The target was the bacterial flagellar protein FlgN: MKKQWDYGRCVSVLGQEIALFKKISAVQDSVRQAVLAREWADFDWKMAEINQLGMEFSSLEQERAGLFACLIGEKAQNQEETAFYALVARLPEDERRELSGLYRTLKMEAIKTRAMNEAFLNYLGEAKTMAAAYLEAVYPARGGKLYTSKGAEASKDLKSMVFNRHI

The starting binder was a nanobody (VHH): QVQLQESGGGLEQPGGSLRLSCATSGVISNIHGLGWYRQAPGKQRELVATFVLGPTIDYADFVEGRFTISRDNAKNTVYLQMNGLRPEDTAVYYCHAWAQGDDDGEDIDYWGQGTQVTVSS

This is the structural model for those sequences.
Amino acid sequence: MKKQWDYGRCVSVLGQEIALFKKISAVQDSVRQAVLAREWADFDWKMAEINQLGMEFSSLEQERAGLFACLIGEKAQNQEETAFYALVARLPEDERRELSGLYRTLKMEAIKTRAMNEAFLNYLGEAKTMAAAYLEAVYPARGGKLYTSKGAEASKDLKSMVFNRHI
Amino acid sequence: QVQLQESGGGLEQPGGSLRLSCATSGVISNIHGLGWYRQAPGKQRELVATFVLGPTIDYADFVEGRFTISRDNAKNTVYLQMNGLRPEDTAVYYCHAWAQGDDDGEDIDYWGQGTQVTVSS
């Protein structure tokens, strides 16, 4: 079997994805802190960092999909956990256990990142609502657009990155 | 306590048939796979057939349509119908379940004690 070539690289890619989710989670918390502190330049910097991490993750996902296609066939790429567990059931027991463990860890990190993203989006929505209400109370005849830099667009990018895949 | 008990092994002629049964006791939550592995002397244990995440079935390439996995949920039993037996099918056949452990848990493997299948040459 082609186990050693595919196996070692698969372990590496899953490990890198796990590390990347942990980075994304840490940056998400930093973005929240920047909003609280009203440090909009820092907010912009952190949102750019999240976008870069999203591109790195997308690249790793393409590599992982290629590795899985090599092992179980190309048509299994979009079939969730079933394709993964069918794949690893064919491997030697030690490789099956290692990959299954990494896959479980990756799923846990994805859930954590998704939960933090949802909490951040809710917070950002509340912050915009409160700011709009304040401006209307102070300047009722003007109505206002509160500039939050790239908040809404960054939220779209983060949401797309987090919800793009099933592992 | 989860326990797996195989039965139905034995000696057969080439081209013959056997039906293996695996009775499961206890409750297994979050099952990833439930099926059959085999181990010939001097070889690693290898997949034969398994249910994956419910109704999906996966067969090893060497099965070549000769074996059929099925189950009876009312009896908590998984079957392996083995037709067209060959001498290279001689091995100990193990029932296997693997599932995610509780809470933070690592995957858990449950193995039966195995049943010998021997196909004379």

The site lay on FlgN's helices, where Thr82, Tyr85, Ala86 and Ala89 formed an uncharged patch alongside Arg90, Arg96, Arg97 and Arg104. The nanobody met the patch with its three binding loops (CDR1, CDR2 and CDR3) and part of its framework, and paired aspartates with the arginines. Residues are numbered sequentially along each chain, not by an antibody scheme.

Every structure and outcome here was computed, and nothing was measured. Each candidate made one change to the incumbent, the best binder so far, and was compared with it.

## Candidate 1: His32 to Gly

Changing His32 to Gly in CDR1 had a strongly negative predicted effect. The histidine had rested against target Tyr85, and without it the binder could not be placed reliably. Glycine removes the side chain and loosens the backbone, and either could have contributed.

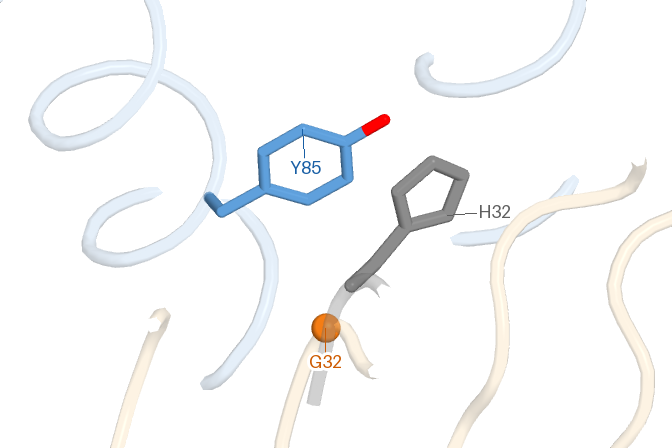
His32 to Gly is shown beside target Tyr85, with the old side chain in gray, the new residue in orange and the target in blue. Here and below, any dashes link polar atoms that lie close in one sampled model; some don't hold up in repeat predictions, and the text doesn't count them.

## Candidate 2: Leu53 to Phe

Leu53 to Phe, in CDR2, ranked worse. Leucine had nestled against target Glu81, Thr82 and Tyr85, whereas the variant's binding arrangement was uncertain. Both residues are hydrophobic, so the larger, rigid ring may have been a poor fit.

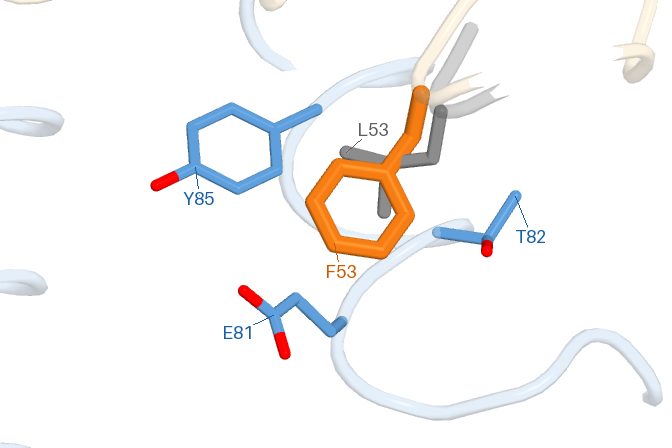
Leu53 to Phe is shown with target Glu81, Thr82 and Tyr85.

## Candidate 3: His96 to Gln

His96 to Gln, in CDR3, was predicted to be neutral, leaving the starting design as the incumbent. Both side chains only grazed target Arg96, so there was apparently little to gain or lose.

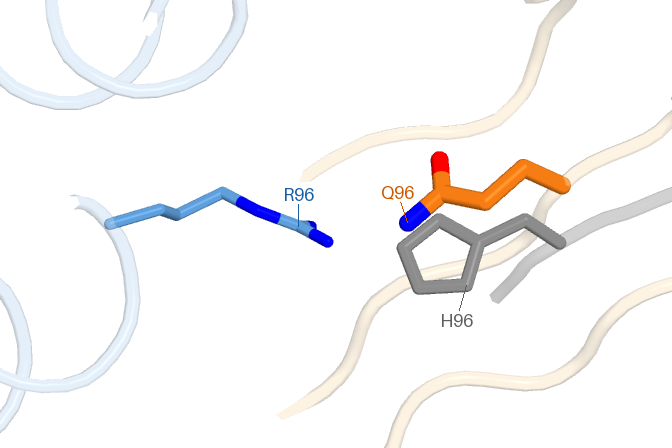
His96 to Gln appears near target Arg96.

## Candidate 4: Gly33 to Leu

Gly33 to Leu, in CDR1, came out ahead in the prediction and was carried forward. Glycine had made no lasting contact, while leucine reached target Tyr85 and Ala89. Binder Trp98 also traded its contact with target Val88 for one with Arg97. A branched hydrocarbon suits an aromatic ring and a methyl group, so the gain probably came from covering this nonpolar surface.

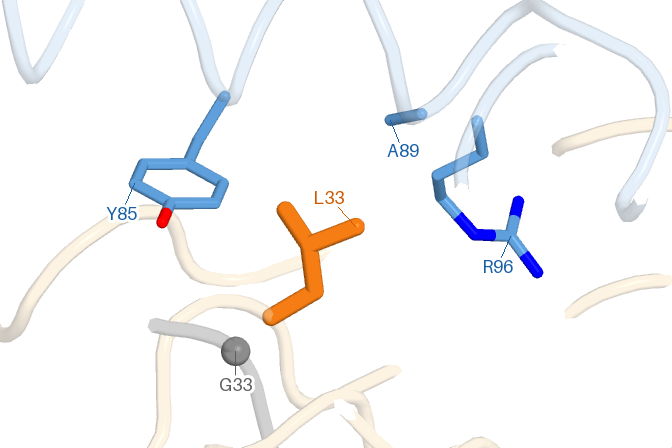
Gly33 to Leu is drawn with target Tyr85, Ala89 and Arg96.

## Candidate 5: Asp109 to Gln

Asp109 to Gln, in CDR3, ranked level with the new incumbent. Aspartate had formed a salt bridge with target Arg96 but sat near the similarly charged target Glu93. Glutamine hydrogen-bonded to the arginine and lay against the glutamate. Relief of repulsion may have offset the lost attraction.

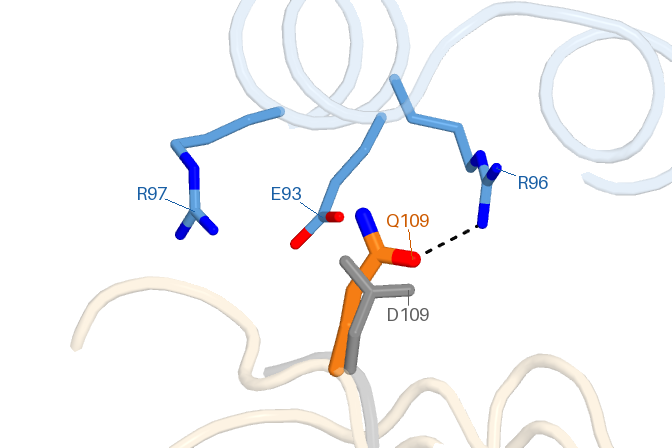
Asp109 to Gln is shown among target Glu93, Arg96 and Arg97.

## Candidate 6: Thr56 to Ile

The calculation was indifferent to Thr56 to Ile in CDR2. Either residue leaned on target Thr82. Both branch close to the backbone, which suggested that this contact depended on shape more than on the binder's hydroxyl group.

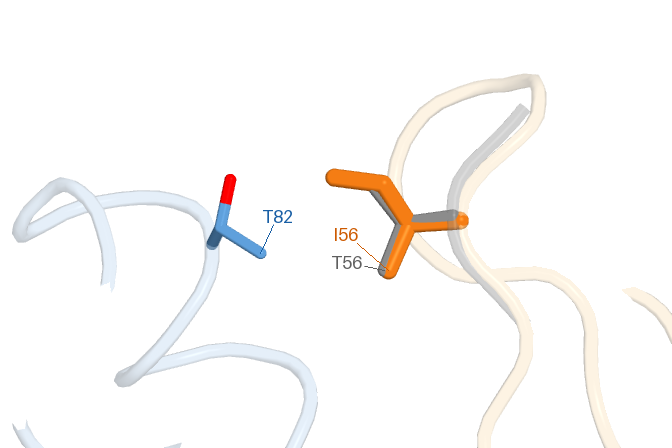
Thr56 to Ile appears beside target Thr82.

## Candidate 7: Asp58 to Tyr

Asp58 to Tyr, in CDR2, was strongly disfavored by the calculation. In the incumbent, aspartate formed salt bridges with target Lys75 and Arg90. Tyrosine touched and hydrogen-bonded to the arginine but had no charge to offer either partner.

Three hydrogen bonds also disappeared: binder His32 to target Tyr85, binder Tyr37 to the backbone of target Ala89, and the backbone of binder Tyr59 to target Arg90. Replacing a compact anion with a bulky ring seemed to disturb the wider interface.

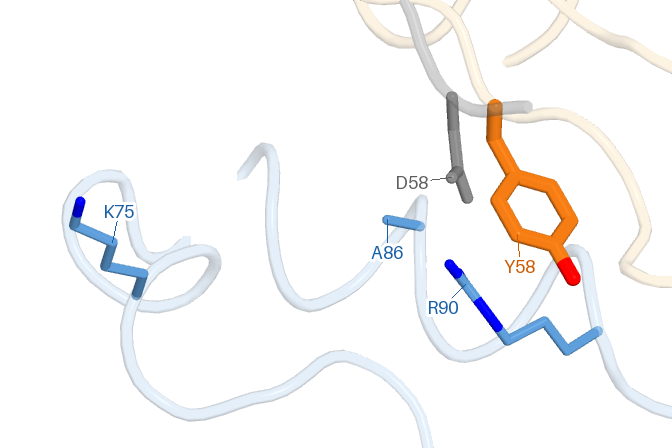
Asp58 to Tyr is drawn with target Lys75, Ala86 and Arg90.

## Candidate 8: Leu33 to Ala

Leu33 to Ala, in CDR1, ranked far worse, so leucine stayed. Alanine did not maintain the contacts with target Tyr85 and Ala89. Binder His32 lost its hydrogen bond to that tyrosine, and binder Trp98 shifted from target Arg97 to Val88 and Ser100. With both glycine and alanine behind leucine, the position appeared to need a side chain long enough to reach the patch.

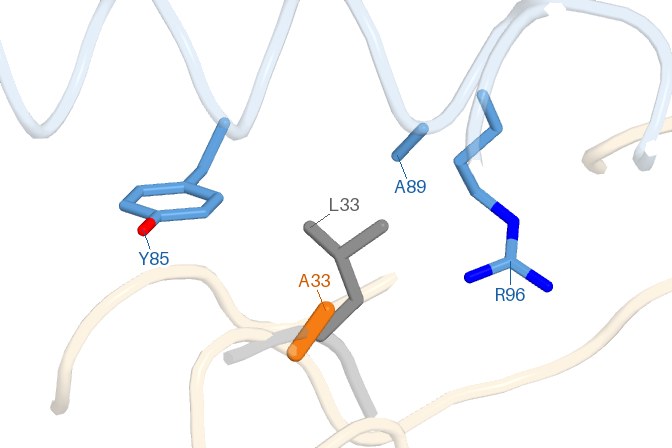
Leu33 to Ala is shown with target Tyr85, Ala89 and Arg96.

## Candidate 9: Leu53 to Gln

In CDR2, Leu53 to Gln had a neutral predicted effect. Glutamine preserved the packing against target Thr82 and Tyr85, and hydrogen-bonded to target Glu81 where leucine had simply touched it. Since phenylalanine had fared worse, size or flexibility probably mattered more here than hydrophobicity.

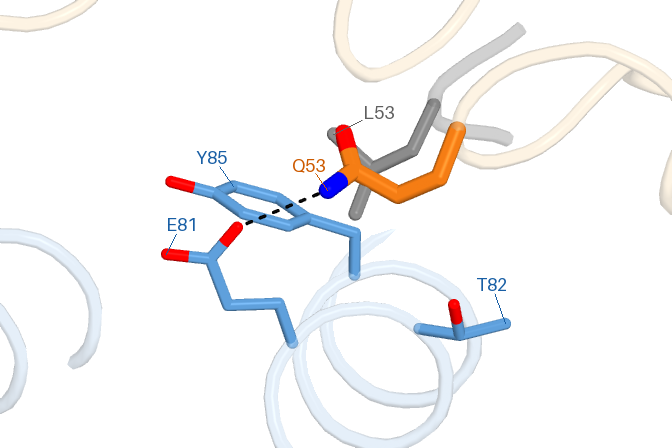
Leu53 to Gln appears with target Glu81, Thr82 and Tyr85.

## Candidate 10: Ser29 to Phe

Ser29 to Phe, in CDR1, ranked about the same as the incumbent. Neither residue made a consistent contact with FlgN, so the added ring presumably had no target surface to bury, despite belonging to a binding loop.

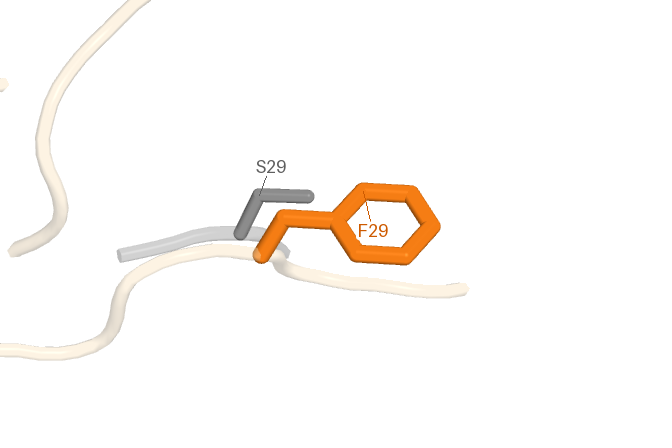
Ser29 to Phe is shown with no target residue close enough to draw.

## Candidate 11: His32 to Trp

His32 to Trp, in CDR1, came out even in the prediction. Like histidine, tryptophan both lay against target Tyr85 and hydrogen-bonded to it. Binder Trp98 meanwhile exchanged target Arg97 for Val88 and Ser100. Set beside the glycine result, this suggested that a ring capable of hydrogen bonding served the position, and that a larger one added little.

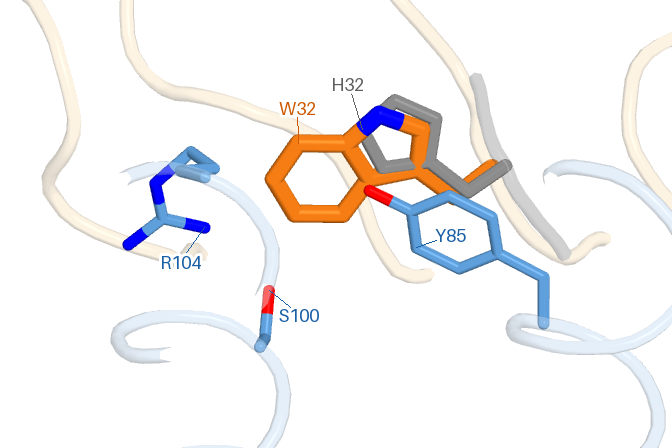
His32 to Trp is drawn with target Tyr85, Ser100 and Arg104.

## Candidate 12: Asp58 to Phe

Asp58 to Phe, in CDR2, was predicted to be highly deleterious. The salt bridges to target Lys75 and Arg90 gave way to a nonpolar contact with target Ala86. Both aromatic replacements had now fallen far behind, pointing to a need for negative charge, although neither separated the loss of charge from the added bulk.

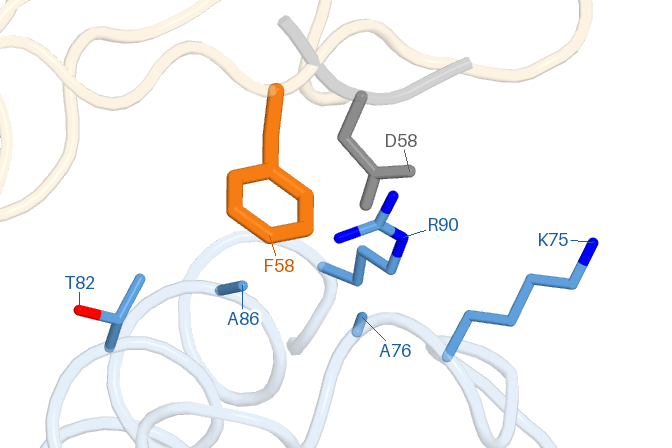
Asp58 to Phe is shown among target Lys75, Ala76, Thr82, Ala86 and Arg90.

## Candidate 13: Trp98 to Phe

Trp98 to Phe, in CDR3, was favored by the calculation and joined Leu33 in the incumbent. The smaller ring kept target Tyr85 and Arg96 as partners and touched Ser100 in place of Arg97.

Elsewhere, binder Leu47 gained packing against target Arg90, as did binder Asp107 against target Ser100, and the backbone of binder Tyr59 hydrogen-bonded to target Lys75. Binder Leu53 lost touch with target Thr82. Phenylalanine may have let the surfaces settle together more closely while preserving aromatic contact.

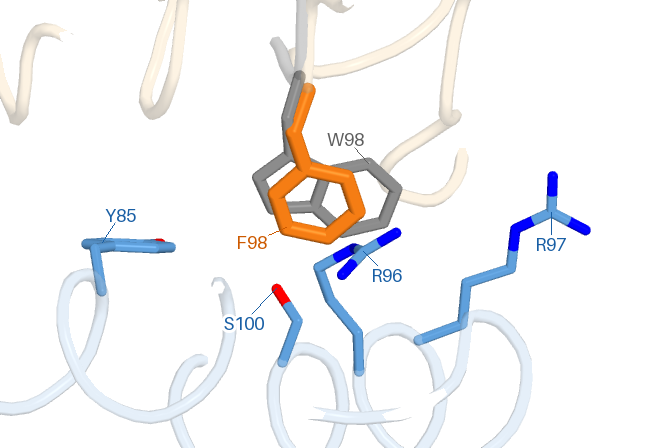
Trp98 to Phe appears with target Tyr85, Arg96, Arg97 and Ser100.

## Candidate 14: Glu106 to Gly

Glu106 to Gly, in CDR3, ranked alongside the updated incumbent. Both residues only skimmed target Arg104. Although oppositely charged, the glutamate had formed no salt bridge with it, which may explain why its side chain was dispensable.

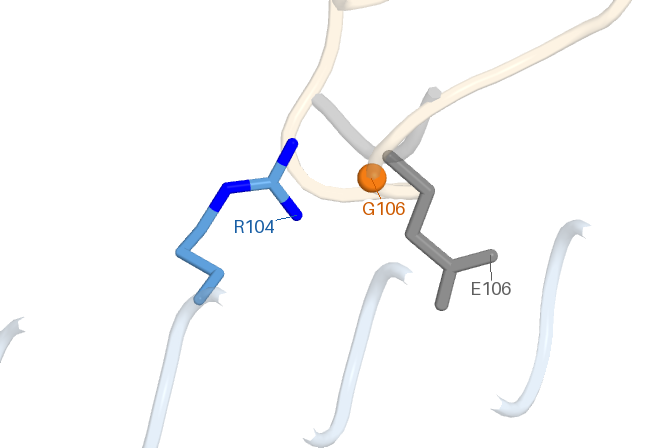
Glu106 to Gly is shown near target Arg104.

## Candidate 15: Glu106 to Asp

For Glu106 to Asp, the predicted effect was negligible. The shorter acid remained at the fringe of target Arg104. The backbone hydrogen bond from binder Tyr59 to target Lys75 vanished without evident cost, suggesting that it was not essential.

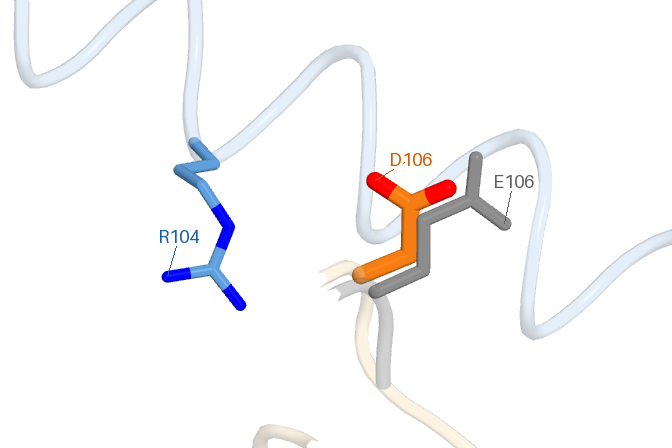
Glu106 to Asp is drawn beside target Arg104.

## Candidate 16: Thr50 to Tyr

Thr50 to Tyr, in CDR2, came out behind in the prediction. Neither residue was in sustained contact with FlgN, so the contacts did not explain the result. The large ring might have crowded neighboring binder residues.

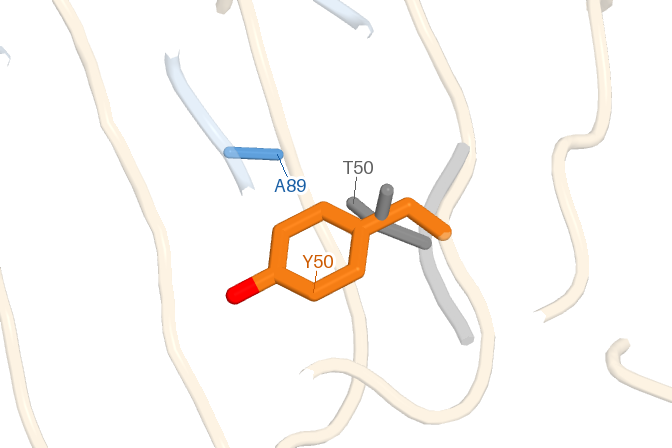
Thr50 to Tyr appears with target Ala89.

## Candidate 17: Gly105 to Met

Gly105 to Met, in CDR3, was neither favored nor disfavored. Methionine, like glycine, merely brushed target Arg104. Binder Glu106 took over the salt bridge to target Arg97 from binder Asp109, and binder Tyr59 lost its backbone hydrogen bond to target Lys75. One acid may have compensated for the other.

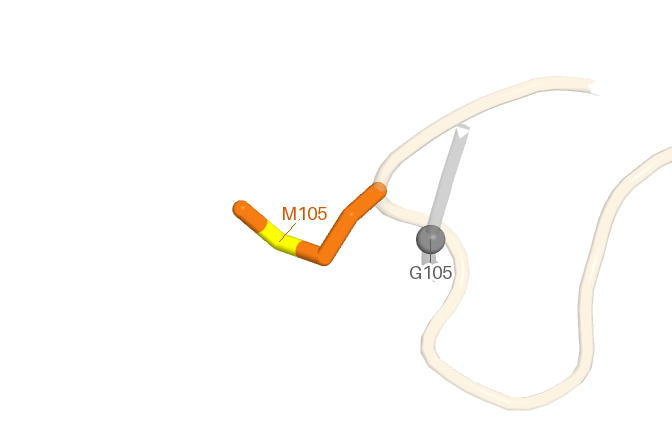
Gly105 to Met is shown without target residues, none being near enough to draw.

## Candidate 18: Ile108 to Glu

Ile108 to Glu, in CDR3, left the ranking essentially unchanged. Each side chain made only glancing contact with target Arg97. The new charge formed no salt bridge, a reminder that an acid near an arginine does not necessarily pair with it.

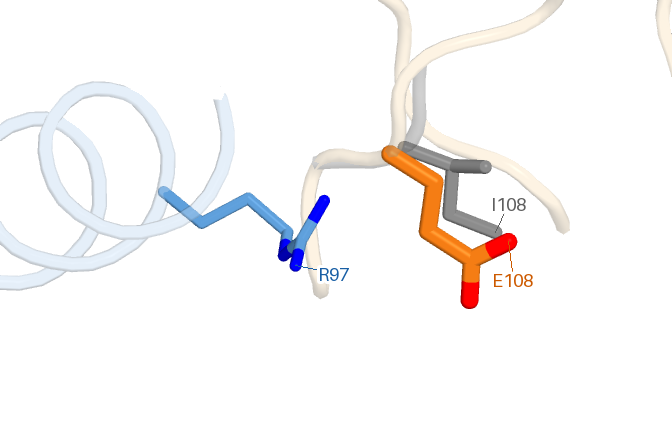
Ile108 to Glu is drawn near target Arg97.

## The resulting design

The best design overall was: QVQLQESGGGLEQPGGSLRLSCATSGVISNIHLLGWYRQAPGKQRELVATFVLGPTIDYADFVEGRFTISRDNAKNTVYLQMNGLRPEDTAVYYCHAFAQGDDDGEDIDYWGQGTQVTVSS

It carried Gly33 to Leu and Trp98 to Phe, ranked far better than the start, and had a confidently predicted interface.

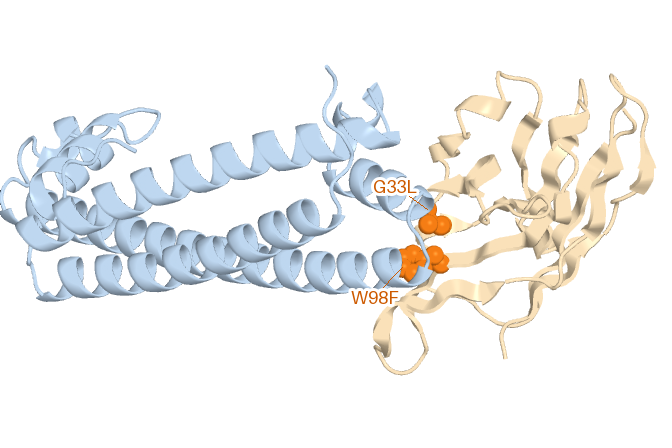
The whole complex shows FlgN in pale blue and the binder in pale orange, with binder Leu33 and Phe98 as orange spheres.

The predictions favored a binder that surrounded target Tyr85 with well-fitted side chains. On the binder, that meant histidine or tryptophan at 32, a hydrophobic residue with leucine's reach at 33, leucine or glutamine at 53, and phenylalanine in preference to tryptophan at 98. Binder Tyr37, Leu47, Val52, Tyr59 and Trp111 also contacted the target, but their preferences went untested.

Around this core, the calculation favored a small acid at binder position 58, between target Lys75 and Arg90. Binder Asp107, which was never varied, paired with target Arg104. Binder Asp109 paired with target Arg96 and Arg97, although glutamine had done as well there in an earlier incumbent.

Changes at peripheral binder positions 29, 96, 105, 106 and 108 offered no predicted gain. The choices to avoid, according to the predictions, were very small residues at 32 or 33 and the bulky aromatic replacements tried at 50, 53 and, above all, 58.